Fitting a minibinder to a bacterial DUF4440 protein

A glutamate sticks out from a short helix of this target, a bacterial DUF4440 domain-containing protein, and the starting design gathered a tyrosine and several small or greasy side chains around it. That design was an 80-residue helical minibinder with a looping tail. Every structure here was modeled, so read each effect on binding as a prediction rather than a measurement.

The target sequence: MSVVEAGDREAVVRAERALAEAHLSLALGVIDDLLHPDYVIVQPGGSVEAKAEVLASYRTGTRRWDKAGVDQLDVRLYDGTVVVIGRWQASGQNGAEHFDYQARFLSVWVKQNGRWQNVAYQSTEISGD

The starting binder: SEEQMAQIEEVLEALEEQLGVTEEQAYVALERYENGMLLPDVVEQFIEDNGYSEDDYDDLETLFALLFVVARGNKNPFYN

Folding the sequences together gives this model.
């Protein structure tokens, strides 16, 4: 049983939504602020990418989002650490290739200097078949 | 591809101009990355091996991240 402050759930929900929304405008400064320095993402296929790789891929790549959002957020608080299980929805273009998918994600947030930062992320695609 | 090679060359030039990193040094780092070492560990090993300081960490990390992302070509599928 964790001790939580009033408003921590709301703060993490806002952070999740802000992170997703930042993809629409590719607001790298916002993304940089919301990702913990030790952030990792576990990609499909098992590769692990650090924060600098994610930012570099956004900076140099051709991926553009028309839709990027989260919902169905289940927020679980553990003494300055939060686990979120939710749904990611995204569509857009990656070069000439169109993407449109949903995924069930698990993310971990930690509180640093009064701010929640995403420290770990992994997702599993929700089949549209 | 020709586009990928041009992008790699551009990043290698930046590494040399901004940080004095030679192409030989950069390809050693790339090989470690391709063999599965995570980027932060590649940068720390590079600093130790080549006489850089921790003050160089952020600049090295930024340019090596760029090099490695470009070097892998079209990105593997990922869900961001």
């Amino acid at each position: 049983m964790s001790v939580v402050e009033a408003g921590d759930r709301e703060a993490v929900v806002r952070a999740e939504r802000a992170l997703a929304e930042a993809h629409l405008s590719l607001a790298l400064g916002v993304i940089d602020d919301l990702l913990h320095p030790d952030y990792v993402i576990v990609q499909p296929g098992g590769s692990v990418e650090a924060k600098a790789e994610v930012l570099a891929s956004y900076r140099t790549g051709t991926r553009r989002w028309d839709k990027a959002g989260v919902d169905q957020l289940d927020v679980r608080l553990y003494d300055g650490t939060v686990v979120v299980i939710g749904r990611w929805q995204a569509s857009g273009q990656n070069g000439a290739e169109h993407f449109d998918y949903q995924a069930r994600f698990l993310s971990v947030w930690v509180k640093q200097n009064g701010r929640w930062q995403n420290v770990a992320y992994q997702s599993t695609e929700i089949s549209g078949d | 591809s020709e586009e990928q090679m041009a992008q790699i060359e551009e990043v290698l030039e930046a590494l040399e101009e901004q940080l004095g990193v030679t192409e030989e040094q950069a390809y050693v780092a790339l090989e470690r990355y391709e063999n599965g070492m995570l980027l932060p560990d590649v940068v720390e090993q590079f600093i130790e091996d080549n006489g850089y300081s921790e003050d160089d960490y952020d600049d090295l990390e930024t340019l090596f991240a760029l090099l490695f992302v470009v070097a892998r070509g079209n990105k593997n599928p990922f869900y961001n």

The glutamate was the target's Glu53. The binder's fourth helix lay along the helix carrying it, while the tail reached toward neighboring strands. Each candidate made one or more mutations, always in the binder, to the running best.

The first candidate was Tyr33Leu + Leu66Met + Asn80Ser. Tyr33 had hydrogen-bonded to the target's Glu53, Leu66 had leaned on its Thr60, and the terminal Asn80 had made backbone hydrogen bonds with its Arg63, Trp65 and Tyr101. With these mutations in place, predicted binding fell, and the complex could not be modeled reliably. Leucine lacks tyrosine's hydroxyl, a plausible cost, though any of the three could have been responsible.

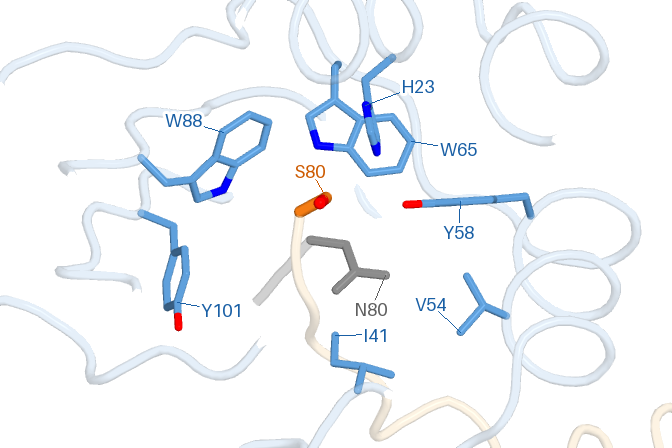
Asn80Ser near the target's His23, Trp65 and Tyr101, with the old side chain in gray, the new one in orange and target residues in blue. Only one of the repeated predictions is pictured each time, with dashes for its possible hydrogen bonds; a bond that most other predictions lack is treated as absent in the text.

Glu16Asp + Asn80Gln shortened a first-helix residue with no steady target contact and lengthened the hydrogen-bonded terminal one. This variant was predicted to bind about as well as the running best, and was not kept. Gln80 retained the backbone bonds to the target's Arg63 and Trp65, though not Tyr101. Such bonds need no particular side chain, which may explain the tolerance.

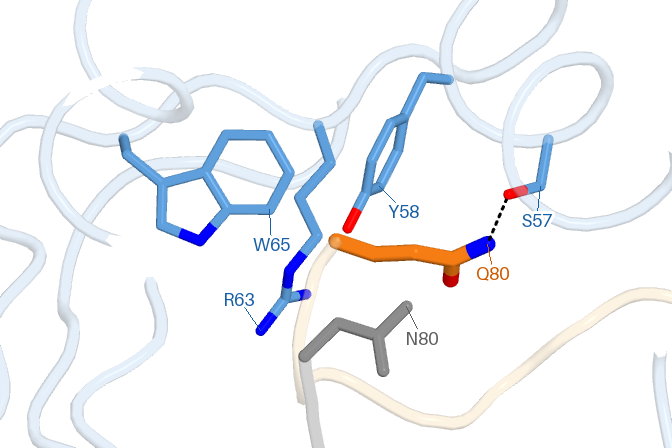
Asn80Gln with the target's Tyr58, Arg63 and Trp65, the old binder laid onto the new pose.

Next came Leu38Asp + Leu39Pro + Tyr79Phe. The leucines had rested on the target's Val48 and Glu53 respectively, and Tyr79 had touched its Pro44 and hydrogen-bonded to its Gln43 and Glu125. Predicted recognition of the target was poorer, with no trustworthy placement of the binder. A new charge beside a valine, a proline in the third helix and a missing hydroxyl were all possible culprits.

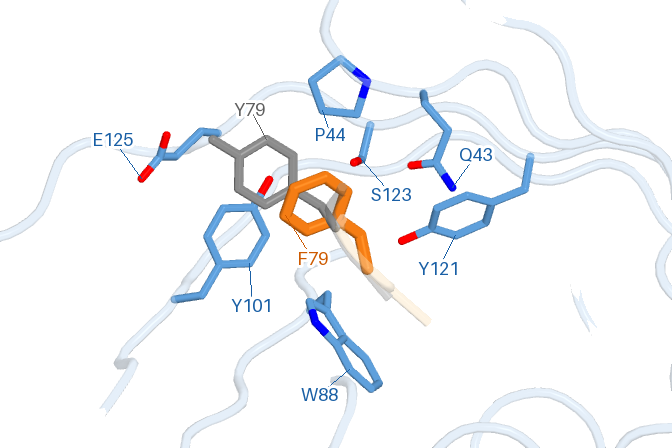
Tyr79Phe with the target's Gln43, Pro44 and Glu125.

Ala6Glu + Asn80Gln paired a first-helix position lacking steady contact with the same change to the hydrogen-bonded terminus. Given these mutations, computed binding stayed level, and the starting design remained the running best. Gln80 kept the backbone bonds and also lay against the target's Trp88 and Tyr121, but the extra contact brought no evident gain.

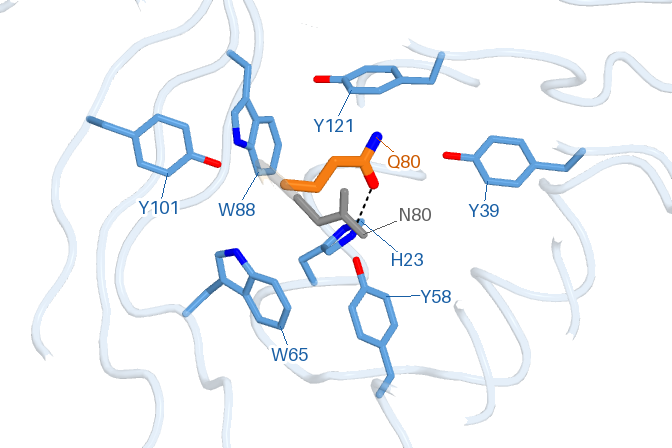
Asn80Gln among the target's Trp65, Trp88, Tyr101 and Tyr121.

Leu38Met + Ala65Glu altered the leucine on the target's Val48 and a fourth-helix alanine that nestled against its Ala52 and Glu53. With this pair in place, predicted binding fell sharply, and no dependable complex emerged. The likelier cause was Glu65, which would crowd a close helix contact and bring one negative charge up to another.

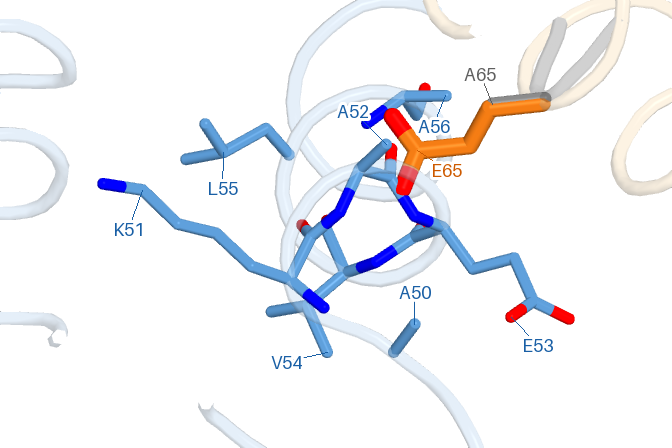
Ala65Glu by the target's Ala52 and Glu53, the variant laid onto the earlier design's pose.

Ala6Arg + Pro77Ile changed two residues without steady target contacts, one in the first helix and one in the tail. The variant was predicted to bind more avidly than the running best, and took its place. Ile77 only grazed the target's Gln43, Arg6 found no partner, and Asn80 lost its backbone bond to the target's Arg63. These contacts hardly explain the gain, although removing a proline may have let the tail settle differently.

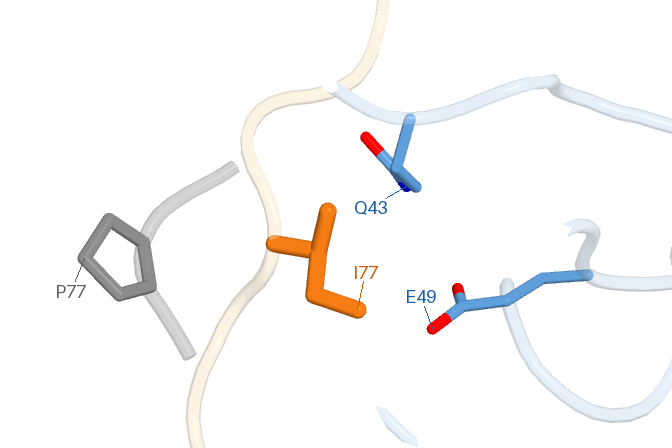
Pro77Ile near the target's Gln43 and Glu49, the old binder laid onto the new pose.

Leu66Met was then tried alone, on a fourth-helix leucine that now lay against the target's Ala56. Predicted recognition was intact, and the running best stood. Methionine leaned on the target's Thr60 instead, apparently trading one modest nonpolar contact for another.

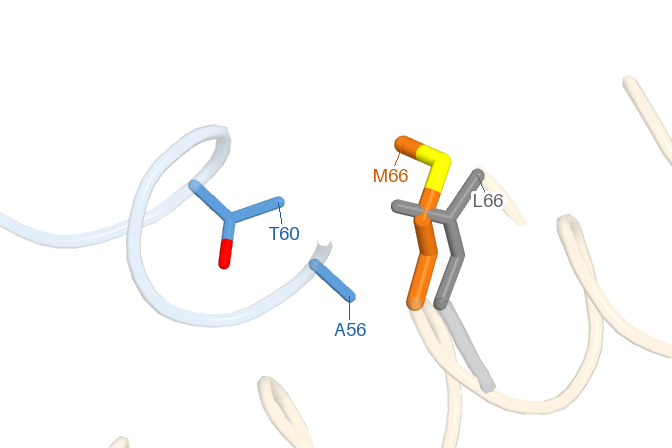
Leu66Met with the target's Ala56 and Thr60.

In Gln7Glu + Asn76Lys, the old glutamine had brushed the target's Thr60, and the tail asparagine its Arg63 and Asn94. Modeled binding dropped, so the pair was discarded. Neither new residue held a steady contact, the binder's Asn74 lost its hydrogen bond to the target's Thr60, and Leu66 slid from the target's Ala56 to that threonine. Swapping neutral amides for charges may have unsettled this edge of the interface.

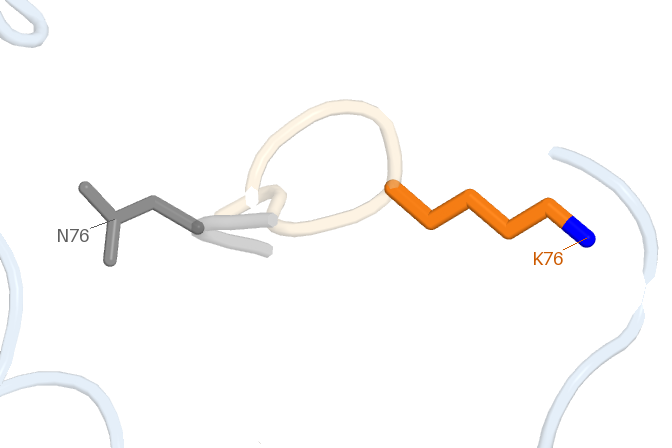
Asn76Lys, the old binder laid onto the new pose, with no target residue close enough to draw.

Leu66Glu returned to the leucine resting on the target's Ala56. With it in place, predicted binding rose, and this became the running best. Glu66 formed a salt bridge with the target's Arg59. Since the mutation came alone and methionine had made no difference here, charge pairing was the likely source of the gain.

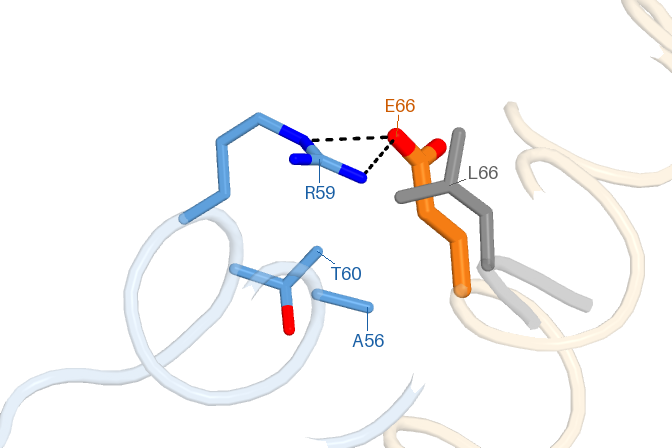
Leu66Glu with the target's Ala56, Arg59 and Thr60.

Glu9Gln + Leu38Ser + Asn80Gln followed. Glu9 had no steady contact, Leu38 sat on the target's Val48, and Asn80 by now rested against its His23 and Tyr121. The variant was predicted to bind more avidly than the running best, and all three mutations were carried forward. Gln80 stayed on the target's Tyr121 and made a backbone bond to its Trp65, while Glu66 settled against its Arg59. Gln9 and Ser38 had no steady partners, and the binder's Pro40 and Ile77 lost contacts. Asn80Gln had appeared in two level candidates, so it could not simply be given the credit.

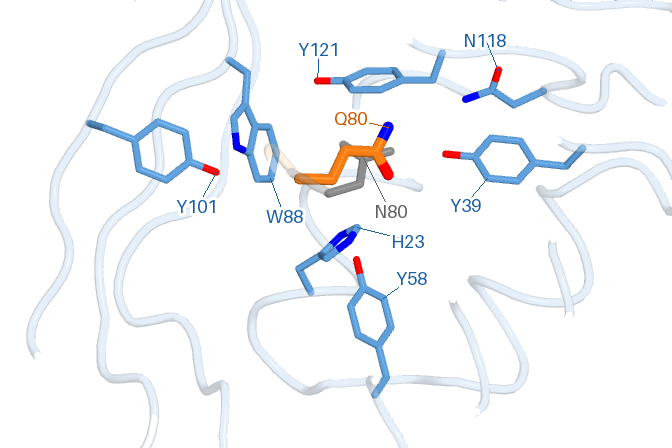
Asn80Gln with the target's His23, Trp88 and Tyr121.

Met5Glu put a charge on a first-helix position with no steady hold on the target. Predicted recognition was unchanged, and the mutation was left behind. Glu5 also stayed clear of the interface, which probably explains the result, although Gln80 picked up a hydrogen bond to the target's Tyr39 and contact with its Ile41.

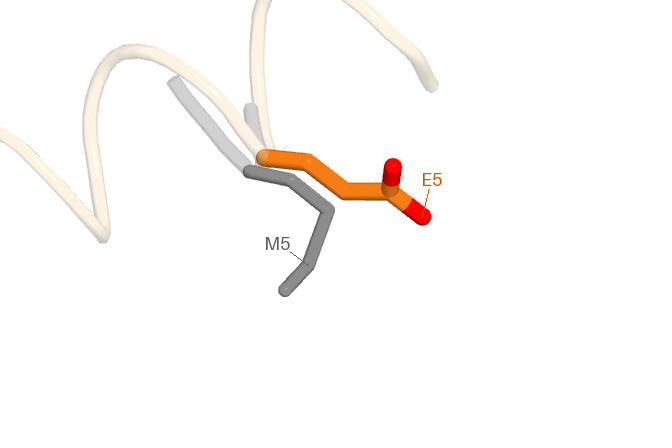
Met5Glu, with no target residue close enough to draw.

Leu39Arg + Val69Arg replaced two residues that touched the target's Glu53, the valine also fitting against its Ala56 and Ser57. Given these mutations, computed binding dropped steeply, and the binder could not be placed with confidence. Arginine near glutamate sounds attractive, but there was probably too little room for such long, charged side chains.

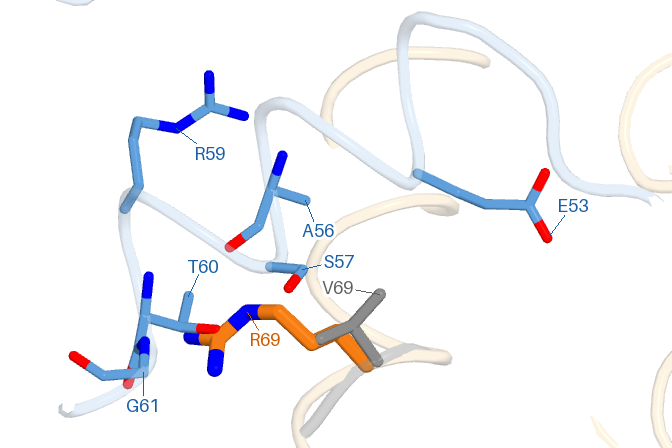
Val69Arg by the target's Glu53, Ala56 and Ser57, the variant laid onto the earlier design's pose.

Leu39Ala + Glu61Arg changed the leucine on the target's Glu53 and a fourth-helix glutamate lying against its Ala52. With both in place, predicted binding fell. Arg61 kept the old contact and formed a salt bridge with the target's Glu53, but Ala39 scarcely reached that glutamate and the binder's Tyr33 lost hold of it entirely. The new bridge apparently did not repay the lost packing and hydrogen bond.

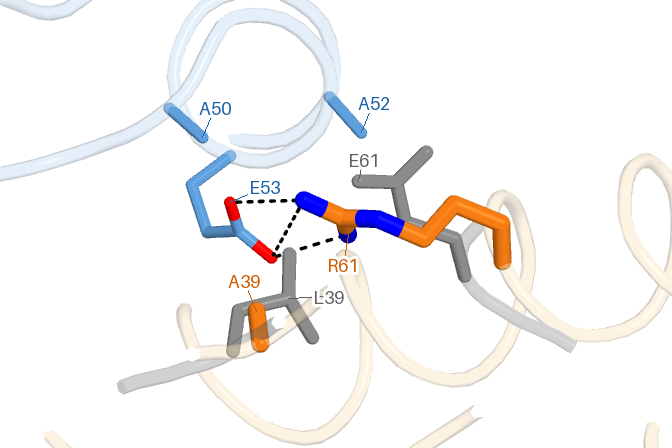
Glu61Arg and Leu39Ala with the target's Ala50, Ala52 and Glu53.

In Val69Asn + Gln80Leu, the valine had sat against the target's Glu53, Ala56 and Ser57, and the glutamine had engaged its Trp65 and Tyr121. This variant was expected to bind far less avidly than the running best. Asn69 gave up the target's Glu53 and hydrogen-bonded to its Thr60, while Leu80 moved to its His23 and Tyr58. Burying a polar amide between the helices could have been costly, as could shifting the terminus.

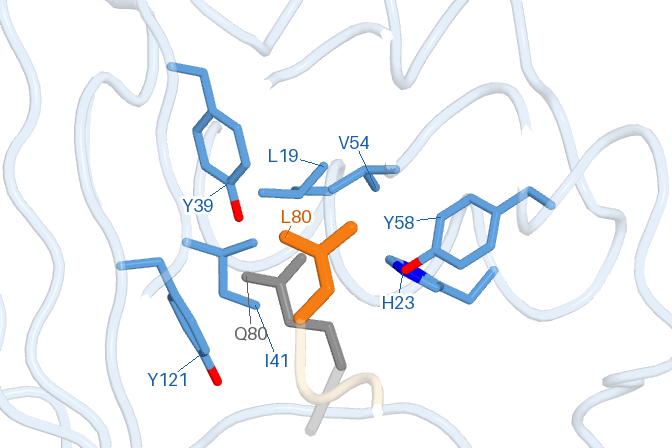
Gln80Leu with the target's His23, Tyr58 and Tyr121.

Val69Leu + Gln80Phe put larger nonpolar residues at the same two sites, against the target's helix and by its Trp65 and Tyr121. Predicted recognition was much poorer, and the modeling yielded no reliable arrangement. Position 69 may need valine's compact shape as well as its greasiness, though the bulky terminal ring could equally have been at fault.

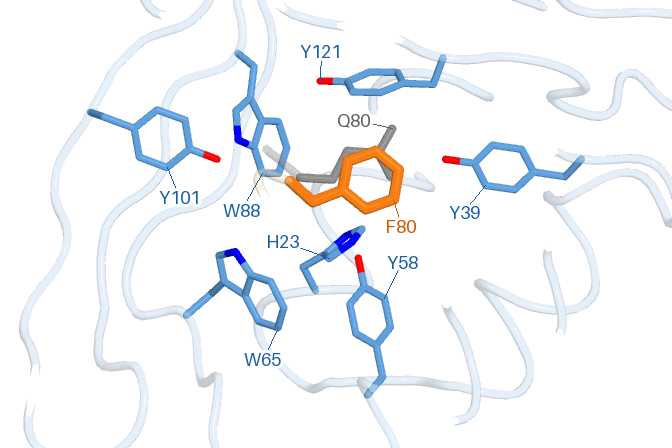
Gln80Phe among the target's His23, Trp65 and Tyr121.

Gln7Leu + Val69Asn + Phe78Thr changed the valine between the helices again, along with two hydrogen-bonding residues. Gln7 had bonded to the backbone of the target's Thr60, and the backbone of Phe78 to its Tyr101. Modeled binding dropped a long way. Leu7 lost contact, Asn69 again traded the target's Glu53 for its Thr60, and Thr78 hydrogen-bonded to its Gln43. Every candidate that replaced Val69 had fared very badly, which pointed to that position without isolating it.

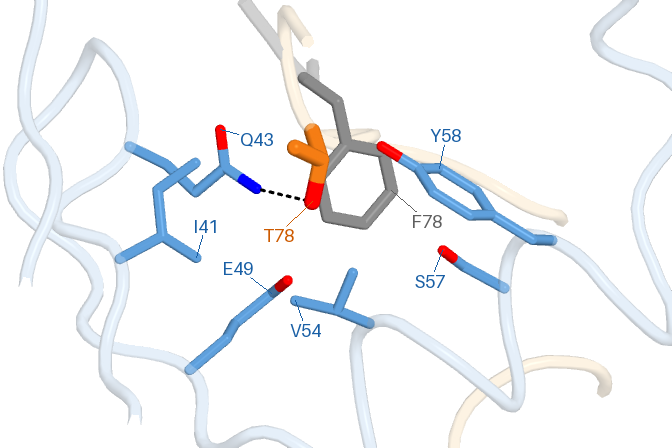
Phe78Thr with the target's Ile41, Gln43 and Glu49.

Ala65Leu + Phe78Ala enlarged the alanine against the target's Ala52 and Glu53 and trimmed the tail residue whose backbone bonded to its Tyr101. With these in place, predicted binding fell heavily, leaving no credible model of the complex. Leucine, like glutamate before it, may have been too large for position 65, and losing the ring at 78 may have added to the damage.

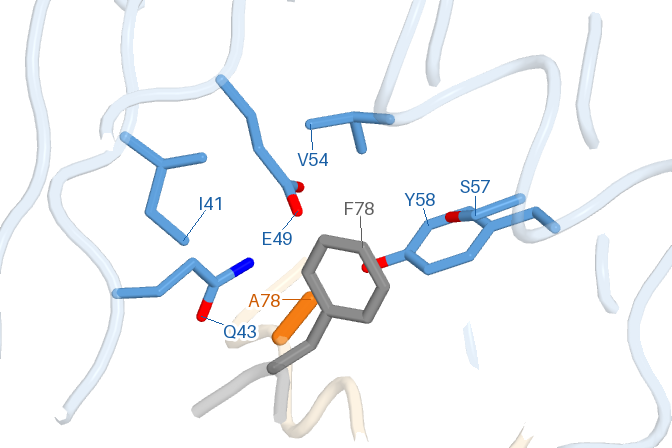
Phe78Ala by the target's Ile41 and Gln43, the variant laid onto the earlier design's pose.

Val11Ile + Phe78Tyr added a methyl group to a first-helix residue without steady contact, and a hydroxyl to the phenylalanine by the target's Tyr101. The variant was predicted to bind more avidly than the running best, and replaced it. Ile11 stayed off the target, and Tyr78 only skimmed its Ile41, Gln43, Tyr101 and Tyr121. Elsewhere, Pro40 regained the target's Ala50, Glu66 met its Ala56, and Asn76 hydrogen-bonded to its Glu49. The benefit may have come from better seating overall, and neither mutation could be credited alone.

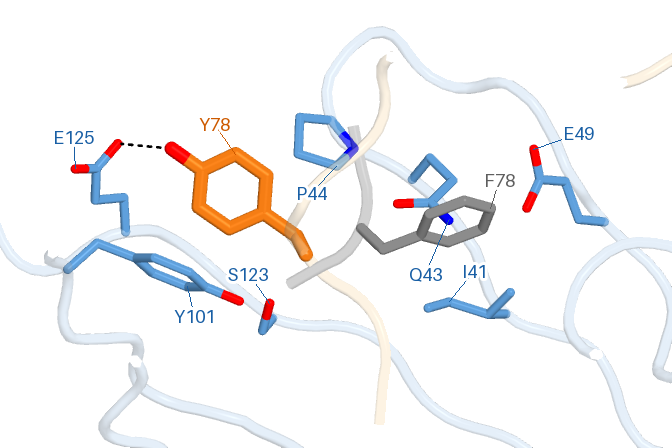
Phe78Tyr with the target's Ile41, Gln43 and Tyr101.

That variant was the best design overall, with a confidently modeled interface and far better predicted binding than the start. It carried Ala6Arg + Glu9Gln + Val11Ile + Leu38Ser + Leu66Glu + Pro77Ile + Phe78Tyr + Asn80Gln.

The final binder: SEEQMRQIQEILEALEEQLGVTEEQAYVALERYENGMSLPDVVEQFIEDNGYSEDDYDDLETLFAELFVVARGNKNIYYQ

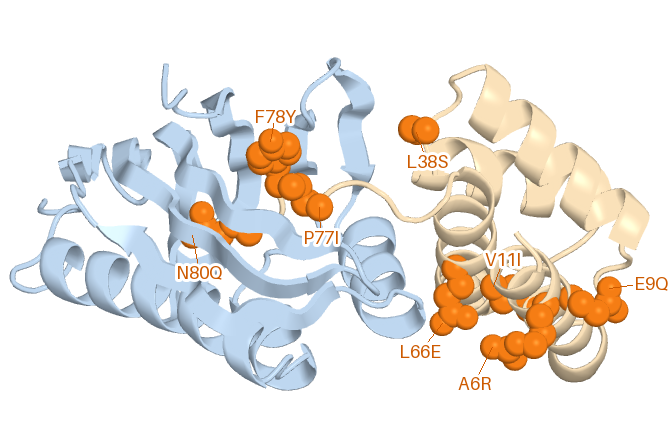
The whole final complex, with the target in pale blue, the binder in pale orange and side chains that differ from the start as orange spheres.

For this target, the predictions favor a close fit along the helix from its Ala52 to its Thr60. On the binder, that means a small alanine at 65 and a compact valine at 69, with Leu39 and the hydroxyl of Tyr33 attending the target's Glu53. Charges are favored at the rim: Glu66 opposite the target's Arg59, the one gain traced to a single mutation, and the untested but retained Arg72 opposite its Glu49. Neutral amides at binder positions 7, 74 and 76 supply hydrogen bonds to the target's Ser57, Thr60 and Glu49. In the tail, the better designs had an aromatic ring at 78 and glutamine at 80, by the target's Tyr121, while position 38 did not need its leucine.

The predictions argue against bulky or polar residues at 65 and 69, large greasy ones at 80, and chasing a salt bridge to the target's Glu53 at the expense of the packing around it. Those warnings all come from combined mutations, so they are less certain than the case for Glu66.